The target was citrate lyase holo-[acyl-carrier protein] synthase from Sulfurospirillum.

Target sequence: MKSNSWLNEVLENREARVEKQTTLRKKYNLPVLSLTINIPGEIKKTPEALVVFEAALSCIEGLGINIAEKILTCKKTGYEALFCLHVQASQLKKLTCKIEESHPLGRLMDIDVIDEQGHILSRKSPRKCFVCEENAKVCARARKHSLSELSSYIKQKIDDYQASL

Starting nanobody, numbered sequentially along the chain: QVQLQESGGGLVQAGGSLRLSCAASGSIDRTLDMGWYRQAPGKEREFVATIDWDGDAVYADSVKGRFTISRDNAKNTVYLQMNSLKPEDTAVYYCAVGLAGGEWYDDSLSYWGQGTQVTVSS

All structures and binding outcomes described here were computational predictions, and none was measured.

## Design 1: A100P, E103K, Y111L

The nanobody changes A100P, E103K and Y111L, all in CDR3, were together predicted to destabilize the complex. The backbone of A100 had hydrogen-bonded to target R141, E103 to the backbone of target G41, and Y111 to target N8. The variant could not be placed reliably, so the fate of these bonds was unknown, and the starting nanobody remained the working design.

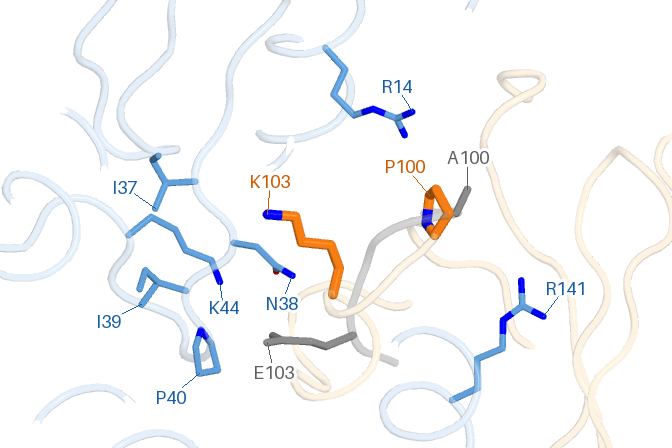
E103K and A100P near target P40, K44 and R141, with old side chains in gray, new ones in orange and target residues in blue. Each close-up shows one of several predicted models, with close polar atoms joined by dashes; the text goes by what most predictions agree on, which may be fewer bonds.

## Design 2: G102V

G102V, in CDR3, was predicted to be harmless but was not adopted. Glycine had only grazed target R141, and valine grazed target A136 and A140 instead. Binder L32 gained packing on target L11, but the added carbon at position 102 apparently found little surface to bury.

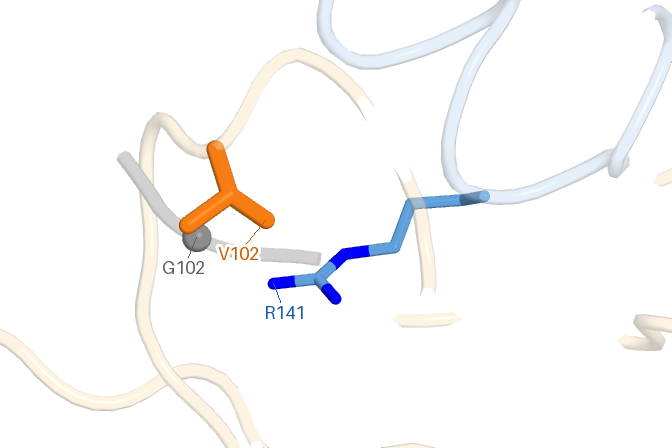
G102V beside target R141.

## Design 3: V58D, G101E

The calculation was indifferent to V58D in CDR2 combined with G101E in CDR3, and neither was kept. D58 retained valine's packing on target V138, lost that on K137 and formed a salt bridge with R141, while E101 paired with target K44. The cost of stripping water from these charges may have offset their attraction.

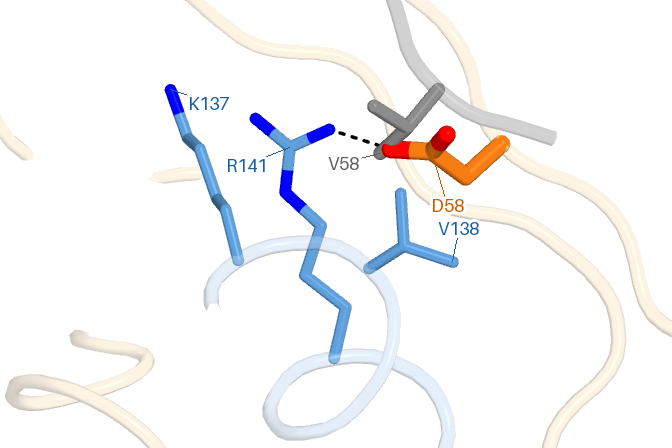
V58D with target K137, V138 and R141.

## Design 4: G102Q

G102Q left the predicted stability essentially unchanged. Where glycine had brushed target R141, glutamine reached loosely toward target R14, K137 and A140 without forming a hydrogen bond. The working design retained glycine.

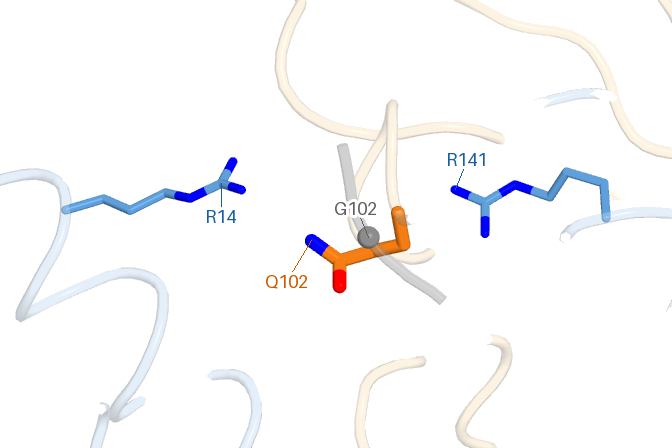
G102Q with target R14 and R141.

## Design 5: T31Q, T50R, V58I, D106E

Combining T31Q, T50R, V58I and D106E was predicted to be very harmful, and the set was discarded. Binder T31 and T50 had hydrogen-bonded to target R14 and R141, respectively, and V58 had packed on target K137 and V138. No dependable pose emerged. An arginine at position 50 might have repelled R141, and E106 preserved a negative charge that had lain near target E42, but neither effect was isolated.

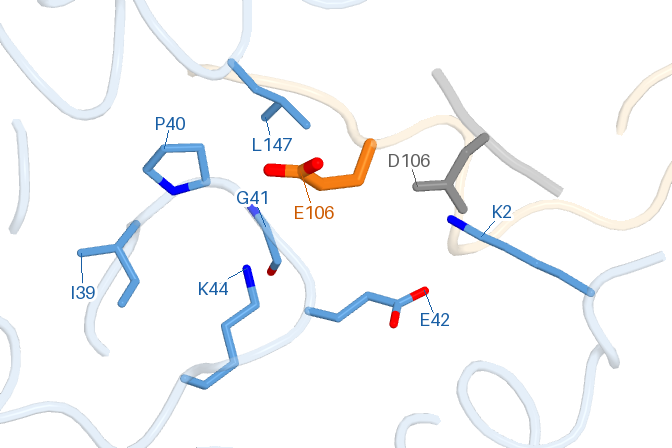
D106E near target E42 and K44, with the variant laid onto the earlier design's pose.

## Design 6: D33E, G102T, E103P, D107N

D33E, G102T, E103P and D107N were jointly disfavored by the calculation and dropped. D33, in CDR1, had formed salt bridges with target K137 and R141, and E103 had packed on target P40, whereas G102 and D107 made only marginal contact. Proline could have constrained CDR3 unfavorably, although the uncertain pose left the cause open.

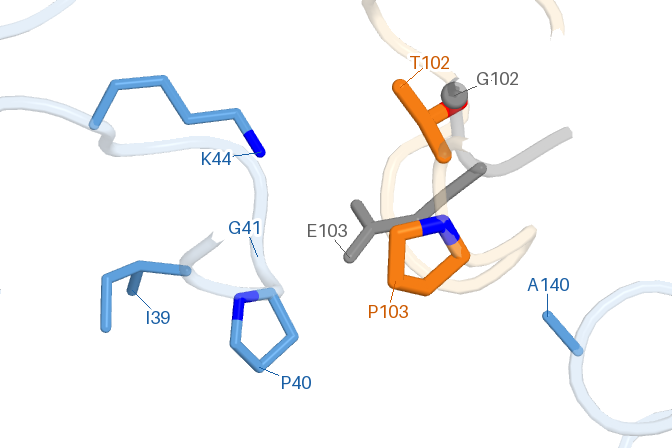
E103P and G102T near target P40, G41 and A140.

## Design 7: T31S, V58I, L99I, Y111L

T31S, V58I, L99I and Y111L had no appreciable predicted effect together and were not retained. S31 preserved a hydrogen bond to target R14, and I58 packed much as valine had. I99 still covered target L7 and V10, adding L11 but losing R14 and the backbone bond to R141. L111 gave up most of tyrosine's contact. These surfaces thus seemed to tolerate similar side chains.

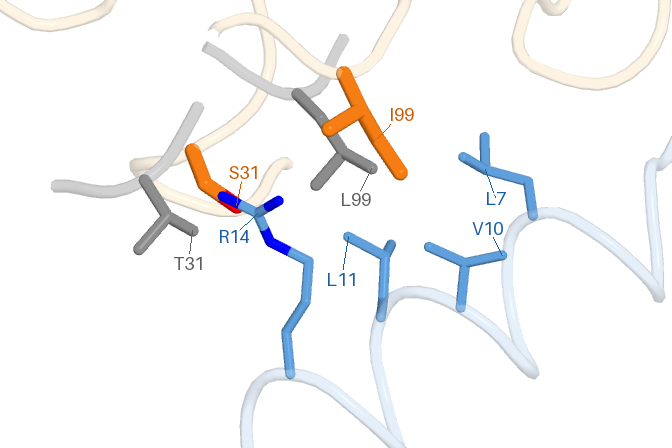
L99I and T31S against target L7, V10, L11 and R14.

## Design 8: T31G, E103Y

T31G with E103Y was predicted to stabilize the complex, and this became the working design. G31 surrendered threonine's hydrogen bonds to target R14. Y103 lost glutamate's bond to target G41 but extended its packing from P40 to N38, A140 and L150. Binder L32 also settled against target L11, and the backbone of W104 bonded to target R143. The broad aromatic ring plausibly suited this partly nonpolar surface, though its contribution could not be separated from that of glycine.

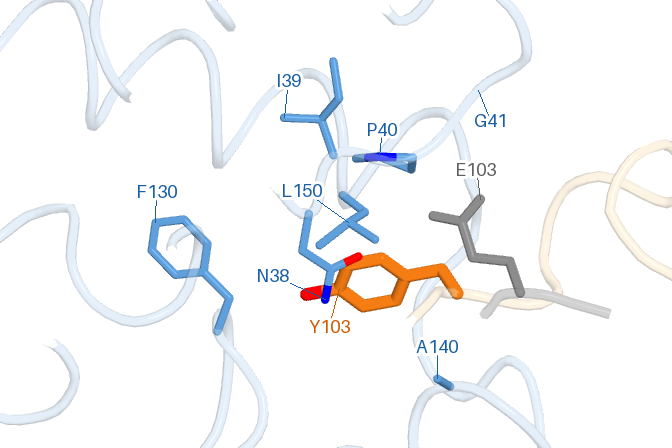
E103Y among target N38, P40, A140 and L150.

## Design 9: S108A

The single CDR3 change S108A was favored by the calculation and carried forward. Serine had by now lost its original hydrogen bonds and only skimmed target W6, L7 and E42, and alanine's contacts were similarly light. Elsewhere, binder L32 gained packing on target L7, Y111 lost its bond to target N8, and D29 approached the like charge of target E15. Removing an underused hydroxyl may have helped, but the contacts offered no clear explanation.

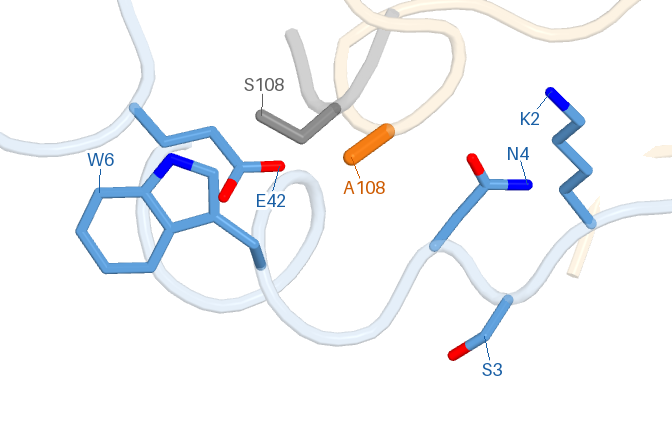
S108A near target S3, N4 and E42.

## Design 10: G31S, D107Y

G31S and D107Y were predicted to be harmful as a pair and were rejected. Both strengthened weak local contacts, with S31 packing on target R14 and Y107 on target R143. However, binder D29 lost its salt bridge with R14 and its packing on target L11, and L32 left target L7. These CDR1 losses may have outweighed the gains.

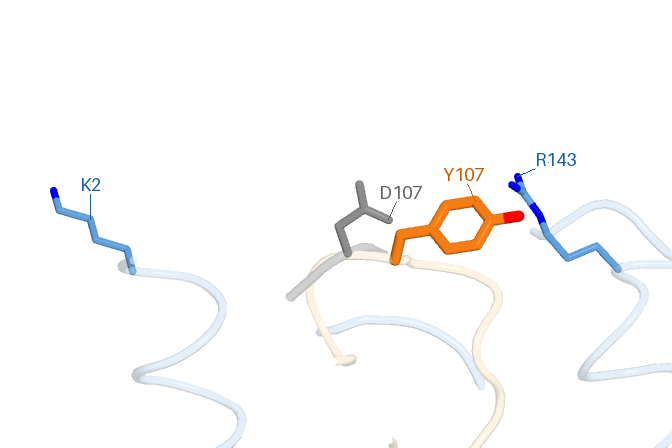
D107Y with target K2 and R143.

## Design 11: R30Q, D33S

The CDR1 changes R30Q and D33S were neutral in the calculation, so the working design stood. Position 30 remained at the fringe of target R14. Serine abolished the salt bridges from D33 to target K137 and R141, but binder D52 and D56 paired with K137 instead, suggesting that neighboring acids could compensate.

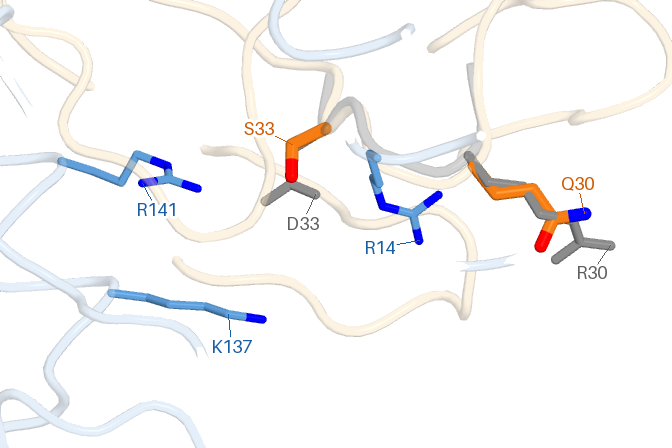
D33S and R30Q with target R14, K137 and R141.

## Design 12: S110H

S110H, in CDR3, was predicted to destabilize the complex and was set aside. Like serine, histidine made only glancing contact with target N4 and L7, now also with R141. The nanobody shifted, forming new contacts through D52 and Y103 while D29 and L32 lost their packing on target L11 and L7. The penalty may therefore have come from the repositioning rather than from histidine's own contacts.

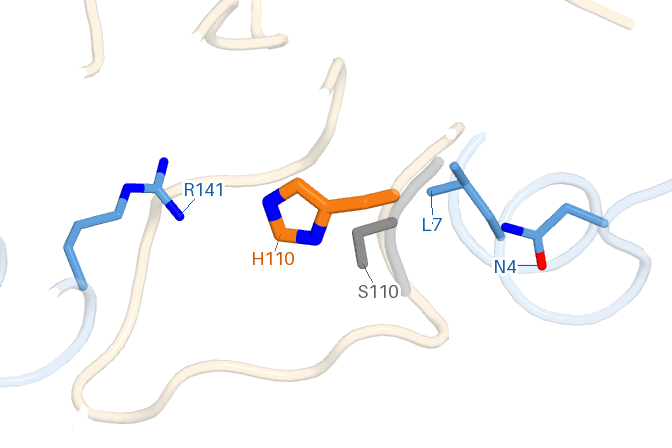
S110H with target N4, L7 and R141.

## Design 13: R30Q, D33N, G101M, L109Y

The set R30Q, D33N, G101M and L109Y was strongly disfavored by the calculation and abandoned. Of the original residues, only D33 had engaged the target firmly, through K137 and R141, and its charge had been dispensable in design 11. The added bulk at positions 101 and 109 was a possible cause, but no trustworthy pose was available to test it.

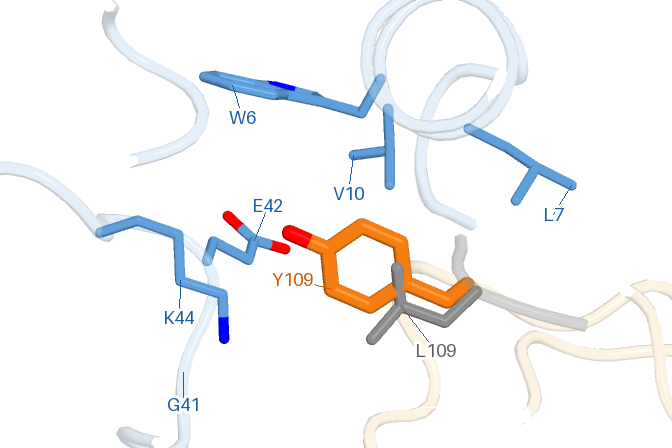
L109Y near target W6, L7 and E42.

## Design 14: L109V

Shortening CDR3 residue 109 through L109V was predicted to be harmless, though it was not taken up. Leucine had lightly touched target W6 and L7, whereas valine made no consistent contact. The pose moved, and binder D29, L32 and W104 lost interactions with target R14, L7 and R143, respectively. The contacts did not explain why this cost so little.

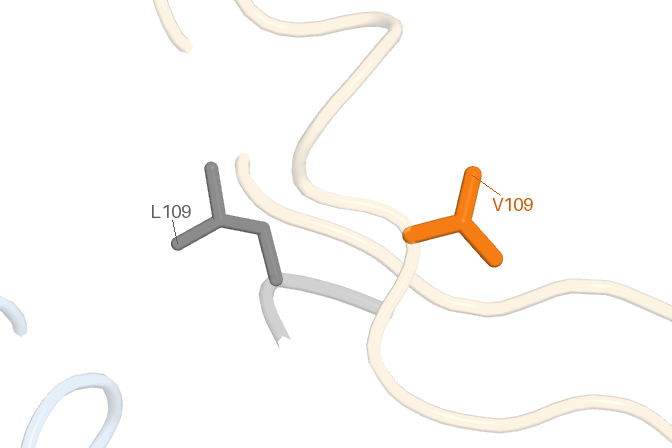
L109V with the old binder laid onto the new pose and no target residue close enough to be drawn.

## Design 15: D54S, G98E, G102I, S110H

D54S, G98E, G102I and S110H were together predicted to be helpful and entered the working design. E98 formed a salt bridge with target R141 where glycine had made no lasting contact, and I102 exchanged a backbone bond to R141 for packing on target R127. S54 and H110 merely brushed target S122 and L7. In the shifted pose, binder G31 and L32 engaged target R14, and framework E44 paired with target R143.

Better charge matching to this arginine-rich surface was a plausible reason, although no change was isolated. Since S110H had been disfavored alone, its effect either depended on context or was outweighed.

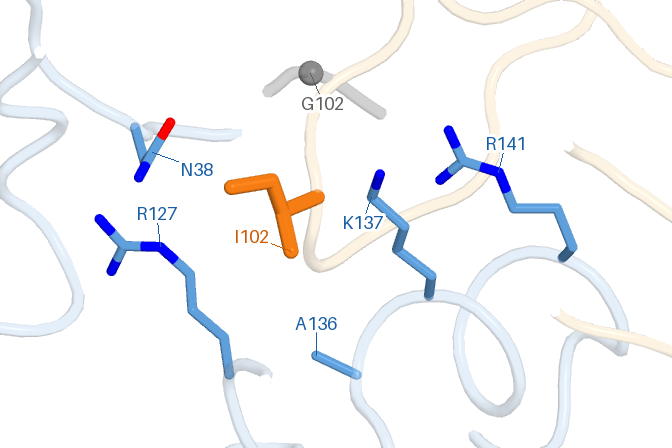
G102I near target R127, K137 and R141, with the old binder laid onto the new pose.

## Design 16: L32F, S54N

L32F in CDR1 and S54N in CDR2 made no real difference to the predicted stability and were not kept. F32 packed on target L11 in place of R14, and N54 lost the faint contact with target S122. New packing by binder F47 and E98 appeared to balance losses at D29, G101 and I102.

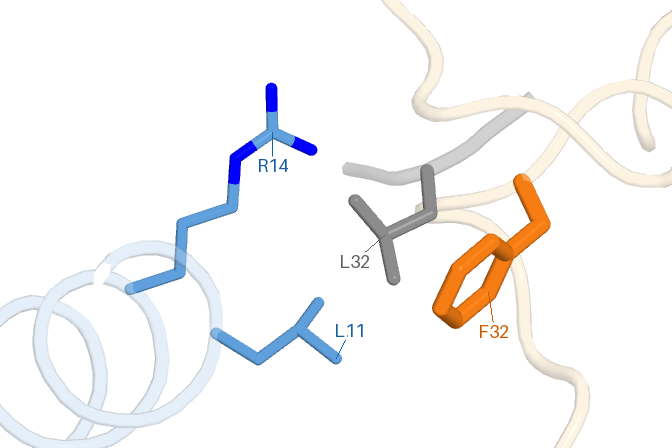
L32F with target L11 and R14.

## Design 17: G31T, E98Q, I102V, Y103E

The calculation neither favored nor disfavored G31T, E98Q, I102V and Y103E, leaving the working design unchanged. T31 lost the backbone bond to target R14, and Q98 the salt bridge with target R141, but V102 and framework T50 hydrogen-bonded to R141. Tyrosine 103 had by then lain among target N38, R107, R127, F130 and A136. Glutamate retained packing on F130 and A136, bonded to N38 and formed a salt bridge with R107, so charge pairing may have substituted for the ring in this pose.

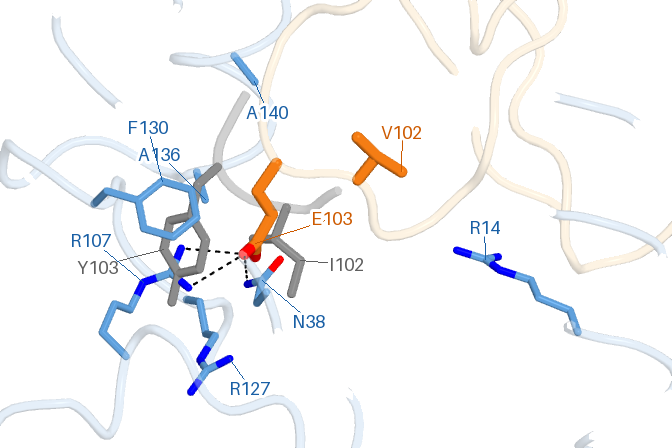
Y103E and I102V near target N38, R107, F130 and A136.

## Design 18: R30L, H110N, Y111F

R30L, H110N and Y111F were predicted to stabilize the complex and were adopted. R30 had made no persistent contact, whereas L30 packed on target R14, E15 and V18 and bonded to R14 through its backbone. N110, like histidine, only grazed target L7. F111 preserved the packing on target L7 and L11 without tyrosine's bond to N8. Binder S27, F47 and W53 also gained packing. Leucine's fit along the helix was an attractive explanation, but it was not tested alone.

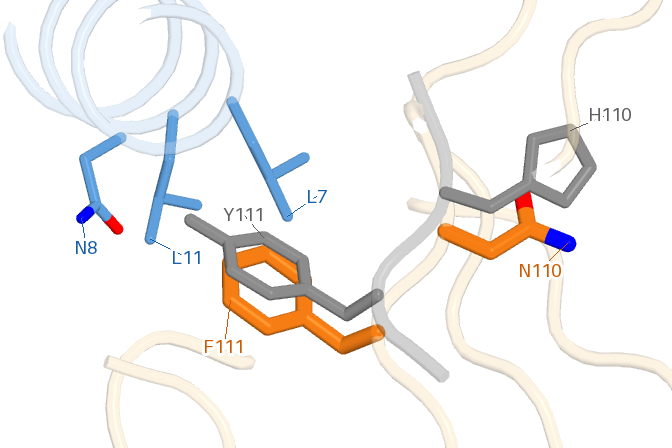
Y111F and H110N with target L7, N8 and L11.

## What the target wanted from a binder

Design 18 was the best overall, with a confidently modelled interface and a large predicted advantage over the start. Relative to the starting nanobody, it carried R30L, T31G, D54S, G98E, G102I, E103Y, S108A, S110N and Y111F.

Final sequence: QVQLQESGGGLVQAGGSLRLSCAASGSIDLGLDMGWYRQAPGKEREFVATIDWSGDAVYADSVKGRFTISRDNAKNTVYLQMNSLKPEDTAVYYCAVELAGIYWYDDALNFWGQGTQVTVSS

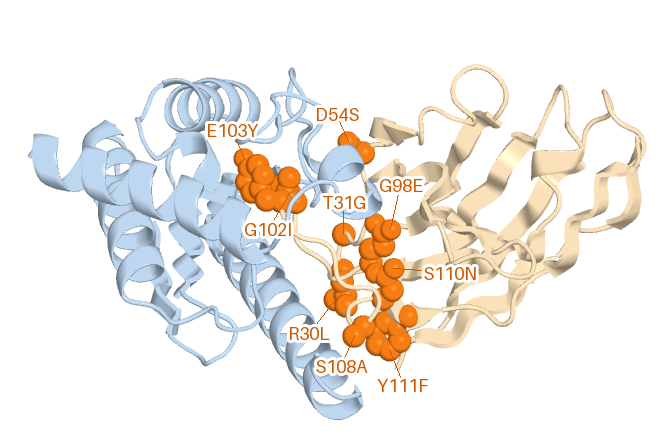
The final complex, with the target in pale blue, the binder in pale orange and side chains that differ from the start as orange spheres.

The predictions favored nonpolar side chains along the target helix from L7 to V18. Binder L99 and F111 covered L7 and L11, while L30 and L32 packed on R14, which also hydrogen-bonded to the CDR1 backbone at positions 30 and 31.

The basic patch of target K137, R141 and R143 was matched by binder D33, E98 and D107, respectively, with Y37 also bonding to R141 and F47 and V58 covering V138. The charges at 33 and 98 could each be lost when other contacts compensated. In CDR3, Y103 lay against target N38, R107, F130 and A136, a site that also accepted glutamate. It was flanked by I102 on target R127, W104 on P40 and L147, and Y105 on A140 and R141.

The calculations preferred alanine to serine at binder position 108 and disfavored S110H on its own. They also argued for caution with prolines at 100 or 103, arginine at 50, and added bulk at 101, 107 or 109, although these appeared only in disfavored combinations and none could be blamed individually.